The target is 4-hydroxybenzoyl-CoA thioesterase from Nocardiopsaceae.

Target sequence: MPDVFEYRHVVTLEETNQLGNVYFAHFLRWQGHCRELFLRRTAPEVLDSLDHEHALVTVRAACDYLDELVAFDEVTLRMRVGEVVQNRMTLLFEYWRTSGAEALMARGEQQVAWLRRTPSGFEPLPVPQTLLRAIDAYLAEPVRTGWRN

Starting binder: MTPEEAIKAMAEKDKEHRPQLENAADYAEEGNYDFAFAVLNMYLEQNDDIEHEVFELLDEALKQLAELQ

In silico complex, binder last:
């Protein structure tokens, strides 16, 4: 079974809307925190290389809600790595309520891109080898390139 | 409200970050939703104290961009 990276957070009242449900943007913010802590633990040199010229940016994200998180729930994000294709990497998230009996509350994903800043915008940059090695244990499913064609 | 309209409204309310937000709106108008999303997500990650009205617009824009991708 692949390794899972965990990030814990206690939902605050500020993070909830008028109905008491958590905003989409906060689910995204938690994904970002989880990713940063993951990199800090598994590939700190990748974080050290980020500067004015290099960026790891989230280009896509999604959340599928199964139940509602509310203020003061403890949510544990459980992250795996999906596909890595060219300069893009997919991170897969489960959002577990872990205050009390554990329940899966949502599934999410983000696609990040490794980029270089230029005067004209962004330019793709290969995923660093150190990152590719660090994520190997977290791959949700092995890539089966070439076995069918 | 379209994602580019929401982002432009954010830029009017948060003048400190107007160049960044207008860049995101330009990407959205061009149909480059990946980069519009990326710029808005960077804004979200870089700013701890987003005013409530701006945050509501940001949340809506991010959701709409996510659906368009």
């Amino acid at each position: 079974m692949p390794d899972v990276f965990e990030y814990r957070h206690v939902v605050t009242l500020e993070e909830t809307n008028q109905l008491g449900n958590v905003y989409f943007a906060h689910f995204l913010r938690w994904q970002g925190h989880c990713r940063e802590l993951f990199l800090r633990r598994t590939a700190p040199e990748v974080l050290d290389s980020l500067d004015h010229e290099h960026a790891l940016v989230t280009v896509r994200a999604a959340c599928d809600y199964l139940d509602e998180l509310v203020a003061f729930d403890e949510v544990t994000l459980r992250m795996r790595v999906g596909e890595v294709v060219q300069n893009r990497m997919t991170l897969l998230f489960e959002y577990w309520r872990t205050s009390g009996a554990e329940a899966l509350m949502a599934r999410g994903e983000q696609q990040v891109a490794w980029l270089r800043r230029t005067p004209s915008g962004f330019e793709p940059l290969p995923v660093p080898q150190t990152l590719l090695r660090a994520i190997d244990a977290y791959l949700a499913e092995p890539v089966r390139t070439g076995w069918r064609n | 409200m379209t994602p580019e309209e929401a982002i432009k409204a954010m830029a009017e309310k948060d003048k400190e970050h107007r160049p960044q937000l207008e860049n995101a709106a330009d990407y959205a108008e061009e149909g480059n939703y990946d980069f519009a999303f990326a710029v808005l997500n960077m804004y979200l990650e870089q700013n701890d104290d987003i005013e409530h009205e701006v945050f509501e617009l940001l949340d809506e824009a991010l959701k709409q961009l996510a659906e368009l991708q």

All structures and binding changes described here are computed predictions, and none has been checked by experiment.

## Design 1

The starting binder is our first reference, and changing it with Asn41Ser, Glu45Ile and Asp59Phe is predicted to weaken binding sharply. No reliable pose emerges. In the reference, Asn41 hydrogen-bonds to the target's Thr58, Glu45 pairs with its Arg35, and Asp59 hydrogen-bonds to its backbone at Phe24 and Ala25. Isoleucine and phenylalanine side chains cannot supply such polar interactions.

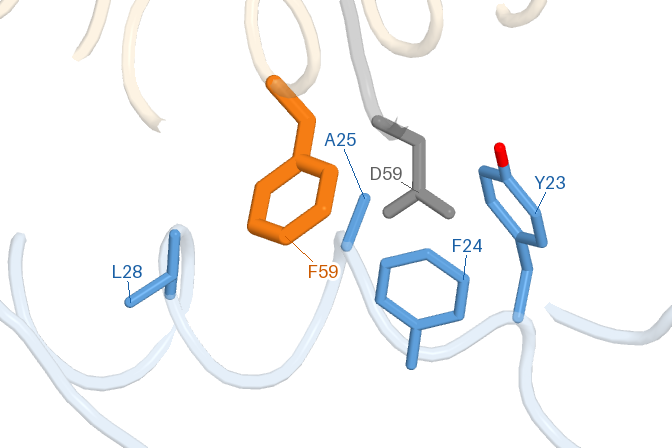
Asp59Phe beside Tyr23, Phe24, Ala25 and Leu28, with the old side chain gray, the new one orange and target residues blue. Each close-up shows one of several predicted models, with close polar atoms joined by dashes; the text goes by what most predictions agree on, which may be fewer bonds.

## Design 2

Ala38Gln, Leu44Met and Asp59Glu together bring a large predicted loss of binding, and the binder's placement becomes uncertain. Ala38 normally sits against the target's Val57 and Val59, where glutamine may be too bulky, while Leu44 meets its Ala25 and Arg29. Glu59 keeps the charge, but its extra carbon could spoil the backbone hydrogen bonds.

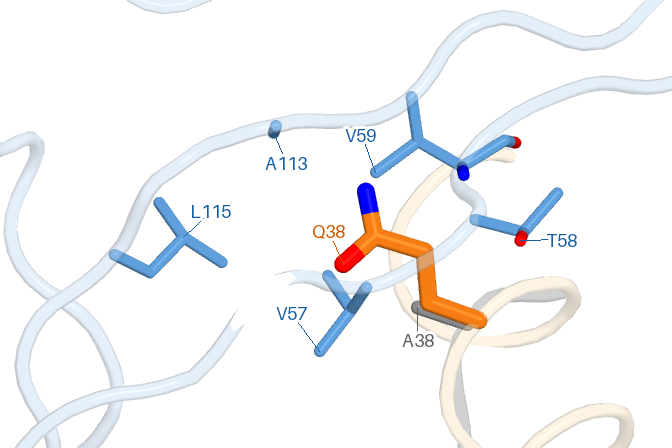
Ala38Gln overlaid on the earlier pose, near target Val57, Thr58 and Val59.

## Design 3

With Tyr33Asn, Phe55His and Gln69Trp, binding is predicted to be much weaker. The binder adopts another pose, with Asn33 and His55 off the target and Trp69 just grazing target Arg40. Tyr33 made little contact before, so the likelier costs are Phe55's fit against the target's Tyr23, Ala25 and His26, and Gln69's hydrogen bond to its Val59 backbone.

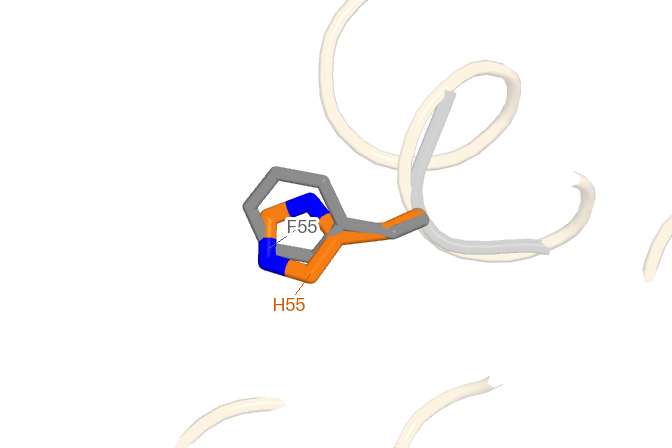
Phe55His with the old binder laid onto the new pose, and no target residue near enough to draw.

## Design 4

Phe37Leu, Ile50Thr and Phe55Met are predicted to weaken binding greatly. The pose shifts, and none of the new side chains holds a steady contact. Phe37, on the binder's third helix, had covered the target's Leu28 and its strand from Thr58 to Ala61. Both phenylalanine replacements remain hydrophobic, which suggests that ring size and shape matter too.

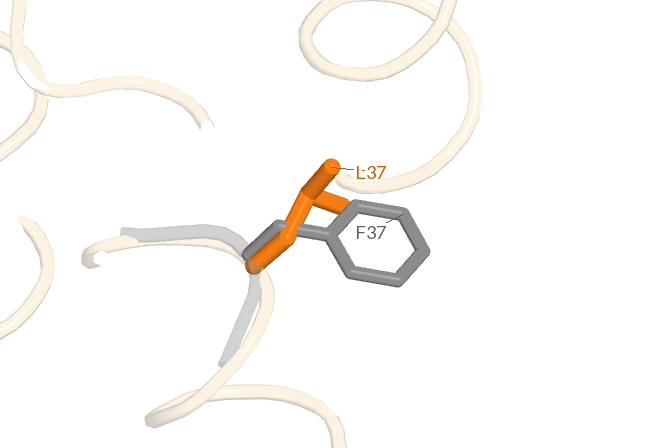
Phe37Leu with the old binder superimposed on the new pose, and no target residue within drawing range.

## Design 5

Predicted binding falls steeply with Phe35Asn, Phe37Met and Gln69Ser, leaving no dependable pose. These changes remove the ring that meets target Phe122, exchange the ring over the target strand for a flexible chain, and shorten the residue that reaches that strand's backbone. Any of them could be responsible.

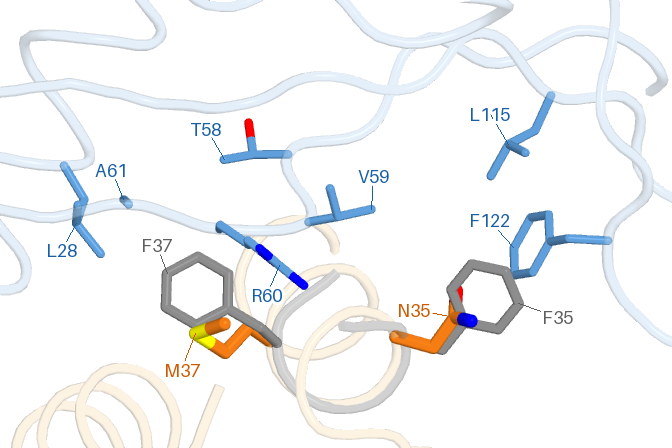
Phe37Met and Phe35Asn overlaid on the earlier pose, with target Leu28, Thr58 to Ala61, Leu115 and Phe122.

## Design 6

Combining Phe55His, Glu56Tyr and Leu62Ile on the fourth helix is predicted to weaken binding severely. The binder moves, and all three positions lose their contacts. Phe55 and Glu56 had both engaged target Tyr23, the glutamate through a hydrogen bond, while Leu62 lay against target Phe24 and Leu28. This face of the helix seems to need a close match.

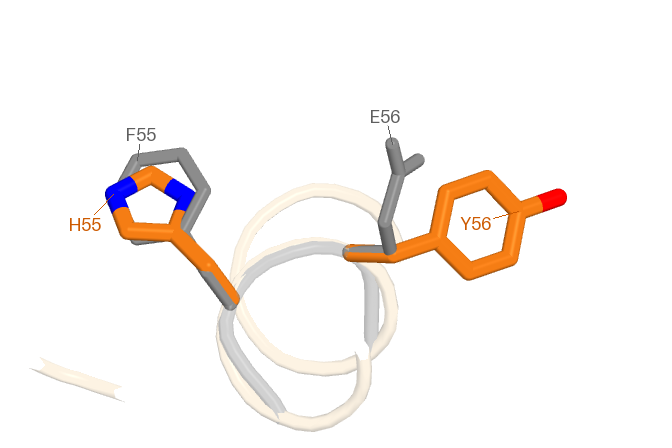
Phe55His and Glu56Tyr with the old binder laid onto the new pose, and no target residue close enough to show.

## Design 7

The changes Phe37Gln, Glu56Met and Gln69Glu give far weaker predicted binding and no trustworthy placement. Gln37 puts a polar group where a ring covered the target strand. Met56 is a poor hydrogen-bond partner for target Tyr23, and Glu69 lacks the amide that can donate a hydrogen bond to the target backbone.

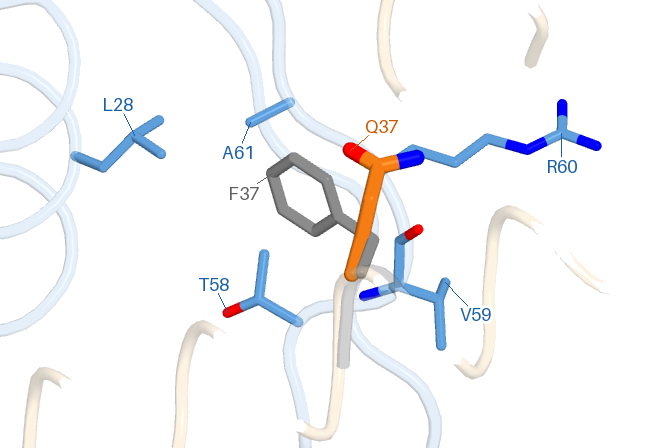
Phe37Gln overlaid on the earlier pose, beside target Leu28 and Thr58 to Ala61.

## Design 8

Tyr33Val, Lys63Trp and Ala66Tyr are predicted to weaken binding substantially, and the model cannot place the binder with confidence. Lys63 rests on target Phe24, and Ala66 lightly brushes both that ring and target Ala61. Crowding by the new aromatic side chains is a plausible cause.

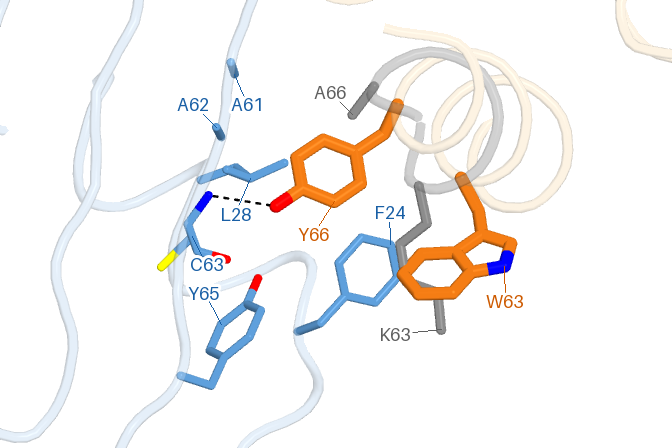
Ala66Tyr and Lys63Trp near target Phe24, Leu28, Ala61 and Ala62.

## Design 9

Glu30Gln, Asp48Ser and Asp59Asn are predicted to strengthen binding, and this design becomes the reference. Asn59 preserves the hydrogen bonds to the target backbone at Phe24 and Ala25, stays against Tyr23 and adds side-chain contact with Ala25. A neutral amide may be easier to bury here than a carboxylate.

Gln30 stays clear of the target, Ser48 skims target Arg29, and Leu44 loses its backbone hydrogen bond to that arginine. Since each change removes a negative charge, the benefit cannot be assigned to Asn59 alone.

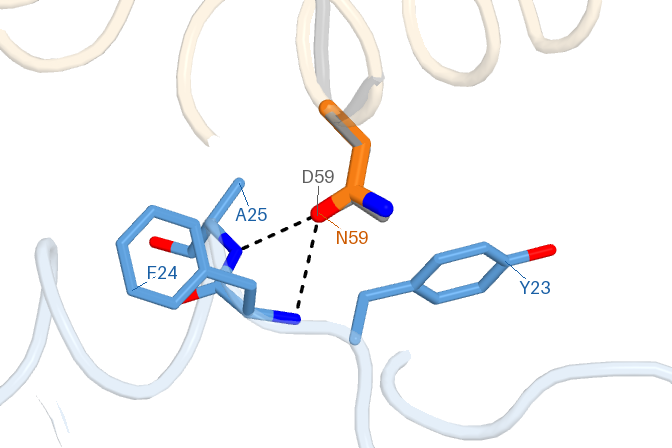
Asp59Asn beside target Tyr23, Phe24 and Ala25.

## Design 10

Against the new reference, Glu56His, Lys63Arg and Gln69Tyr are predicted to weaken binding markedly. Arg63 and Tyr69 keep their predecessors' contacts, including the hydrogen bond to the target's Val59 backbone. His56, however, lets go of target Tyr23, and the binder's Asp34 loses its packing and salt bridge with target Arg60. Those losses probably account for the drop.

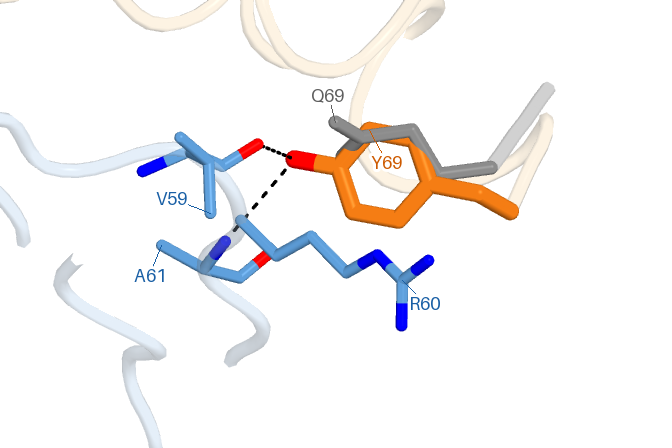
Gln69Tyr next to target Val59, Arg60 and Ala61.

## Design 11

A large fall in predicted binding follows Phe37Arg, Asn59Met and Leu62Phe, with no settled pose. Arg37 would bring positive charge close to target Arg60, Met59 gives up the amide that bonds to the target backbone, and Phe62 needs more room beside target Phe24.

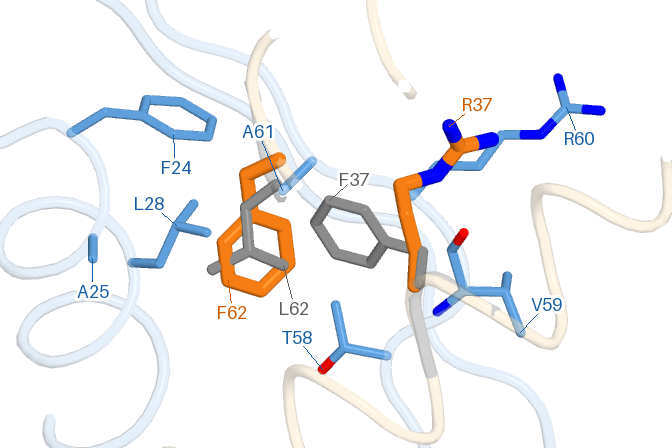
Phe37Arg and Leu62Phe overlaid on the earlier pose, with target Phe24, Leu28 and Thr58 to Ala61.

## Design 12

Phe37Tyr, Asn41Ser and Glu45Val are also predicted to weaken binding heavily. No convincing pose is found. Tyrosine keeps the ring, though its hydroxyl may not fit. Ser41 may fall short of target Thr58, and Val45 cannot pair with target Arg35, so this design does not tell us whether tyrosine alone is tolerated.

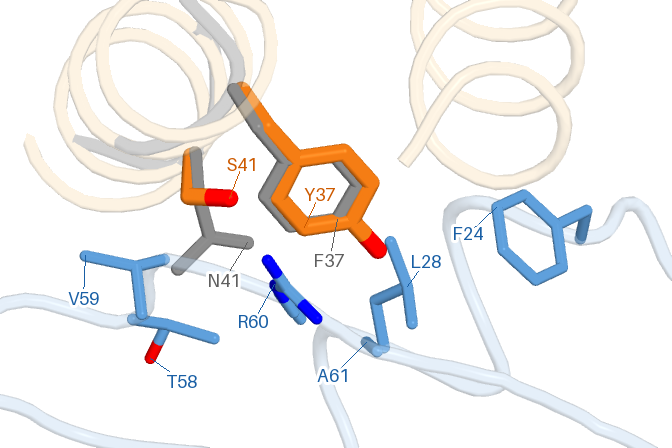
Phe37Tyr and Asn41Ser overlaid on the earlier pose, near target Phe24, Leu28 and Thr58 to Ala61.

## Design 13

With Asp34Leu, Phe37Leu and Asn47Asp, predicted binding is far weaker and the pose is unresolved. Asp34 forms salt bridges with the target's Arg60 and Arg88, which leucine cannot do, and the neighbouring Phe37 ring goes at the same time. Asn47 bonds to target Arg29 through its backbone, so its replacement is harder to interpret.

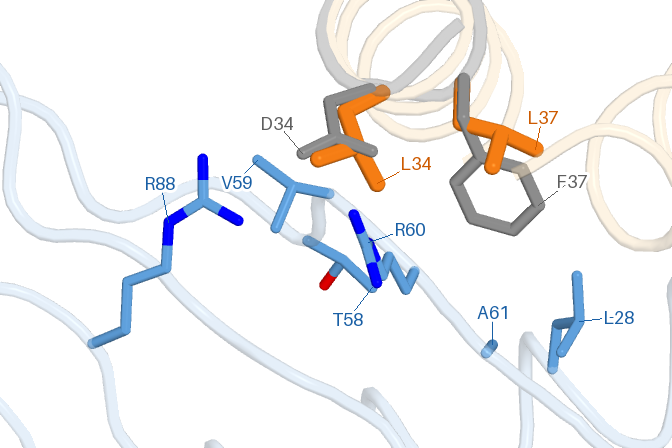
Phe37Leu and Asp34Leu overlaid on the earlier pose, with target Leu28, Thr58 to Ala61 and Arg88.

## Design 14

Leu21Phe, Asn41Met and Ala66Ser are predicted to strengthen binding, and all three are carried into the next reference. Met41 trades a hydrogen bond with target Thr58 for packing against both Thr58 and Leu28, although Leu62 loses touch with that leucine. Ser66 settles against target Phe24 and hydrogen-bonds to the target's Ala61 backbone, which alanine's methyl cannot do.

Glu45 also no longer sits near the like-charged target Glu36. Phe21 makes no steady target contact, so positions 41 and 66 are the likelier contributors, though their shares cannot be separated.

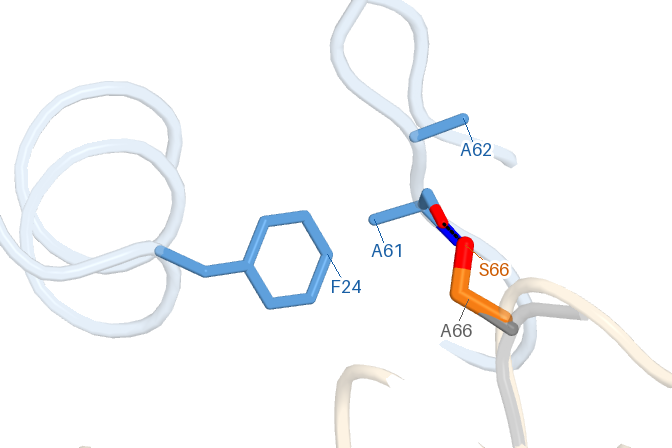
Ala66Ser beside target Phe24, Ala61 and Ala62.

## Design 15

Gln20Met, Ala36Ser and Lys63Gln leave predicted binding essentially unchanged, and the reference stays. Positions 20 and 36 do not engage the target. Gln63 lies against target Phe24 as lysine did, suggesting that this contact does not need a positive charge.

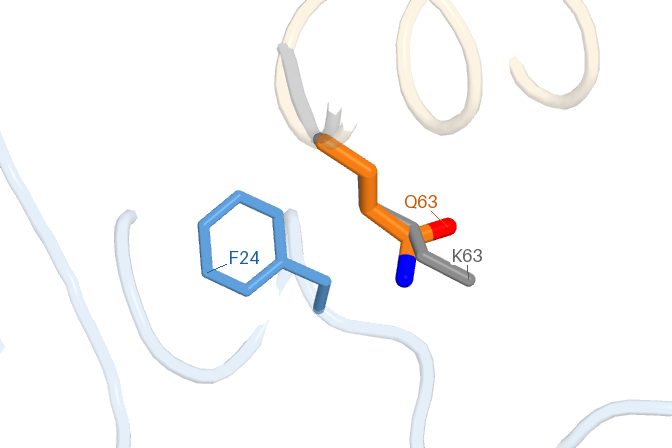
Lys63Gln against target Phe24.

## Design 16

Glu45Lys, Asn59Asp and Gln69Trp are predicted to weaken binding considerably. Lys45 swaps the salt bridge with target Arg35 for one with target Glu36, while Asp59 retains its backbone hydrogen bonds. Trp69 still meets target Arg60 but no longer bonds to the Val59 backbone.

Elsewhere, Ser66 loses its hydrogen bond, and Asp34 and Met42 stop packing against target Arg60 and Val57, respectively. The binder appears to loosen along the target strand.

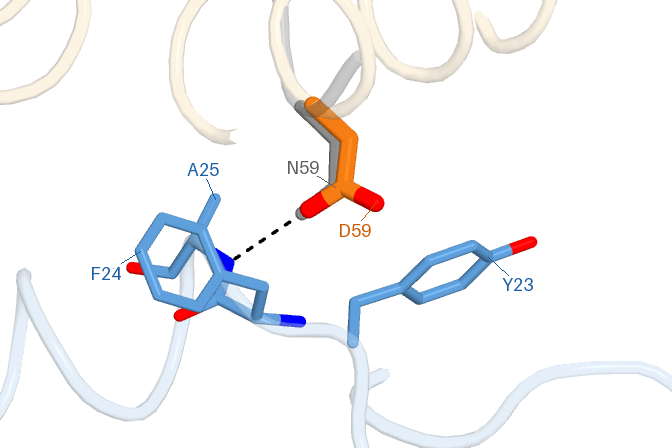
Asn59Asp beside target Tyr23, Phe24 and Ala25.

## Design 17

Binding is predicted to weaken strongly with Ile50Leu, Phe55Val and Ser66Pro. Val55 reaches target Tyr23 but not Ala25 or His26, and Glu56 loses its hydrogen bond to that tyrosine. Pro66 gives up the target's Phe24 and Ala61 and may distort the binder's helix. Leu50 gains a backbone hydrogen bond to target Glu14, but the binder's Asp49 now lies near that same negative charge.

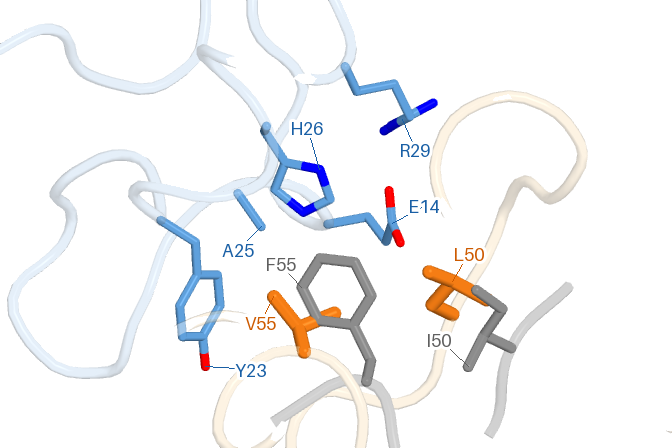
Phe55Val and Ile50Leu with target Glu14, Tyr23, Ala25, His26 and Arg29.

## Design 18

Met42Pro, Lys63Val and Ser66Ile produce a large predicted weakening. Pro42 abandons the target's Val57 and Phe122 and probably disturbs the third helix. Val63 and Ile66 still touch target Phe24, but the hydrogen bond to its Ala61 backbone is gone. Ala38 and Leu62 also lose packing, and contacts regained by Phe37 and Leu44 apparently do not compensate.

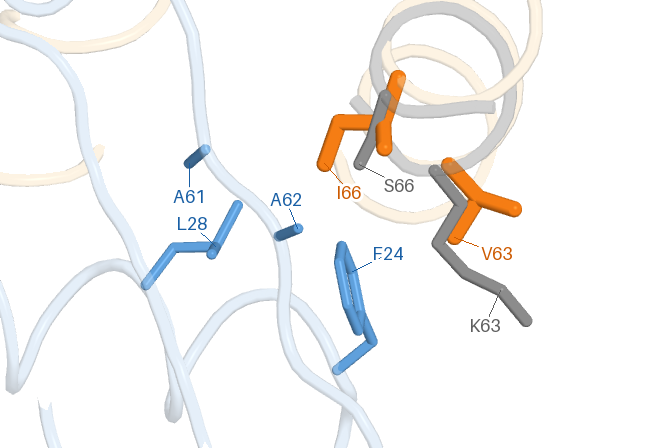
Ser66Ile and Lys63Val near target Phe24, Leu28, Ala61 and Ala62.

## Design 19

Lys8Glu, Ala28His and Lys63Gln make no appreciable difference to predicted binding, so they are not kept. Positions 8 and 28 are away from the interface, and Gln63 again maintains contact with target Phe24. The binder's Phe35 picks up target Val59 and Leu115 without evident benefit.

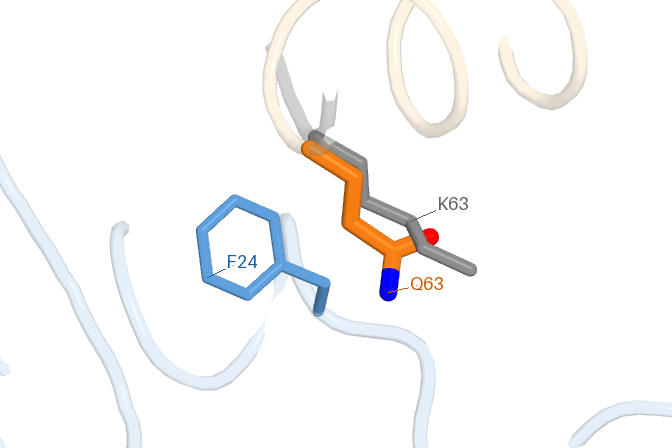
Lys63Gln alongside target Phe24.

## The final binder

Design 14 is the best overall, with a confidently modelled interface and much stronger predicted binding than the start. It carries Leu21Phe, Glu30Gln, Asn41Met, Asp48Ser, Asp59Asn and Ala66Ser.

Final sequence: MTPEEAIKAMAEKDKEHRPQFENAADYAEQGNYDFAFAVLMMYLEQNSDIEHEVFELLNEALKQLSELQ

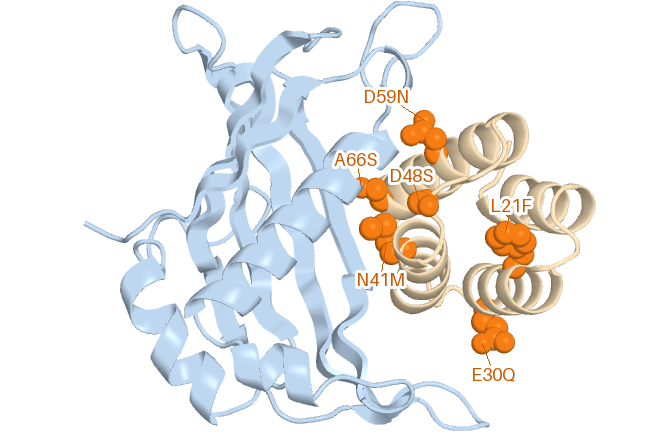
The final complex, with the target pale blue, the binder pale orange and side chains that differ from the start as orange spheres.

## What this target wants

Because the changes came in groups, preferences at single positions are inferences. Along the target strand from Val57 to Ala61, the predictions favor phenylalanine at binder position 37, a small alanine at 38, and methionines at 41 and 42. The binder's Tyr27, Phe35 and Met42 meet target Phe122. Around the target's Tyr23 to Arg29, the favored binder residues are phenylalanine at 55 and leucines at 44 and 62, with lysine or glutamine serving equally at 63.

The favored polar groups each have a definite partner. Binder Asp34 pairs with target Arg60 and Arg88, Glu45 with Arg35, and Glu56 with Tyr23. Asn59, Ser66 and Gln69 hydrogen-bond to exposed target backbone.

The predictions argue against replacing Phe37 or Phe55, removing those acidic side chains, putting bulky residues at 38, 59 or 66, and introducing proline into the contacting helices.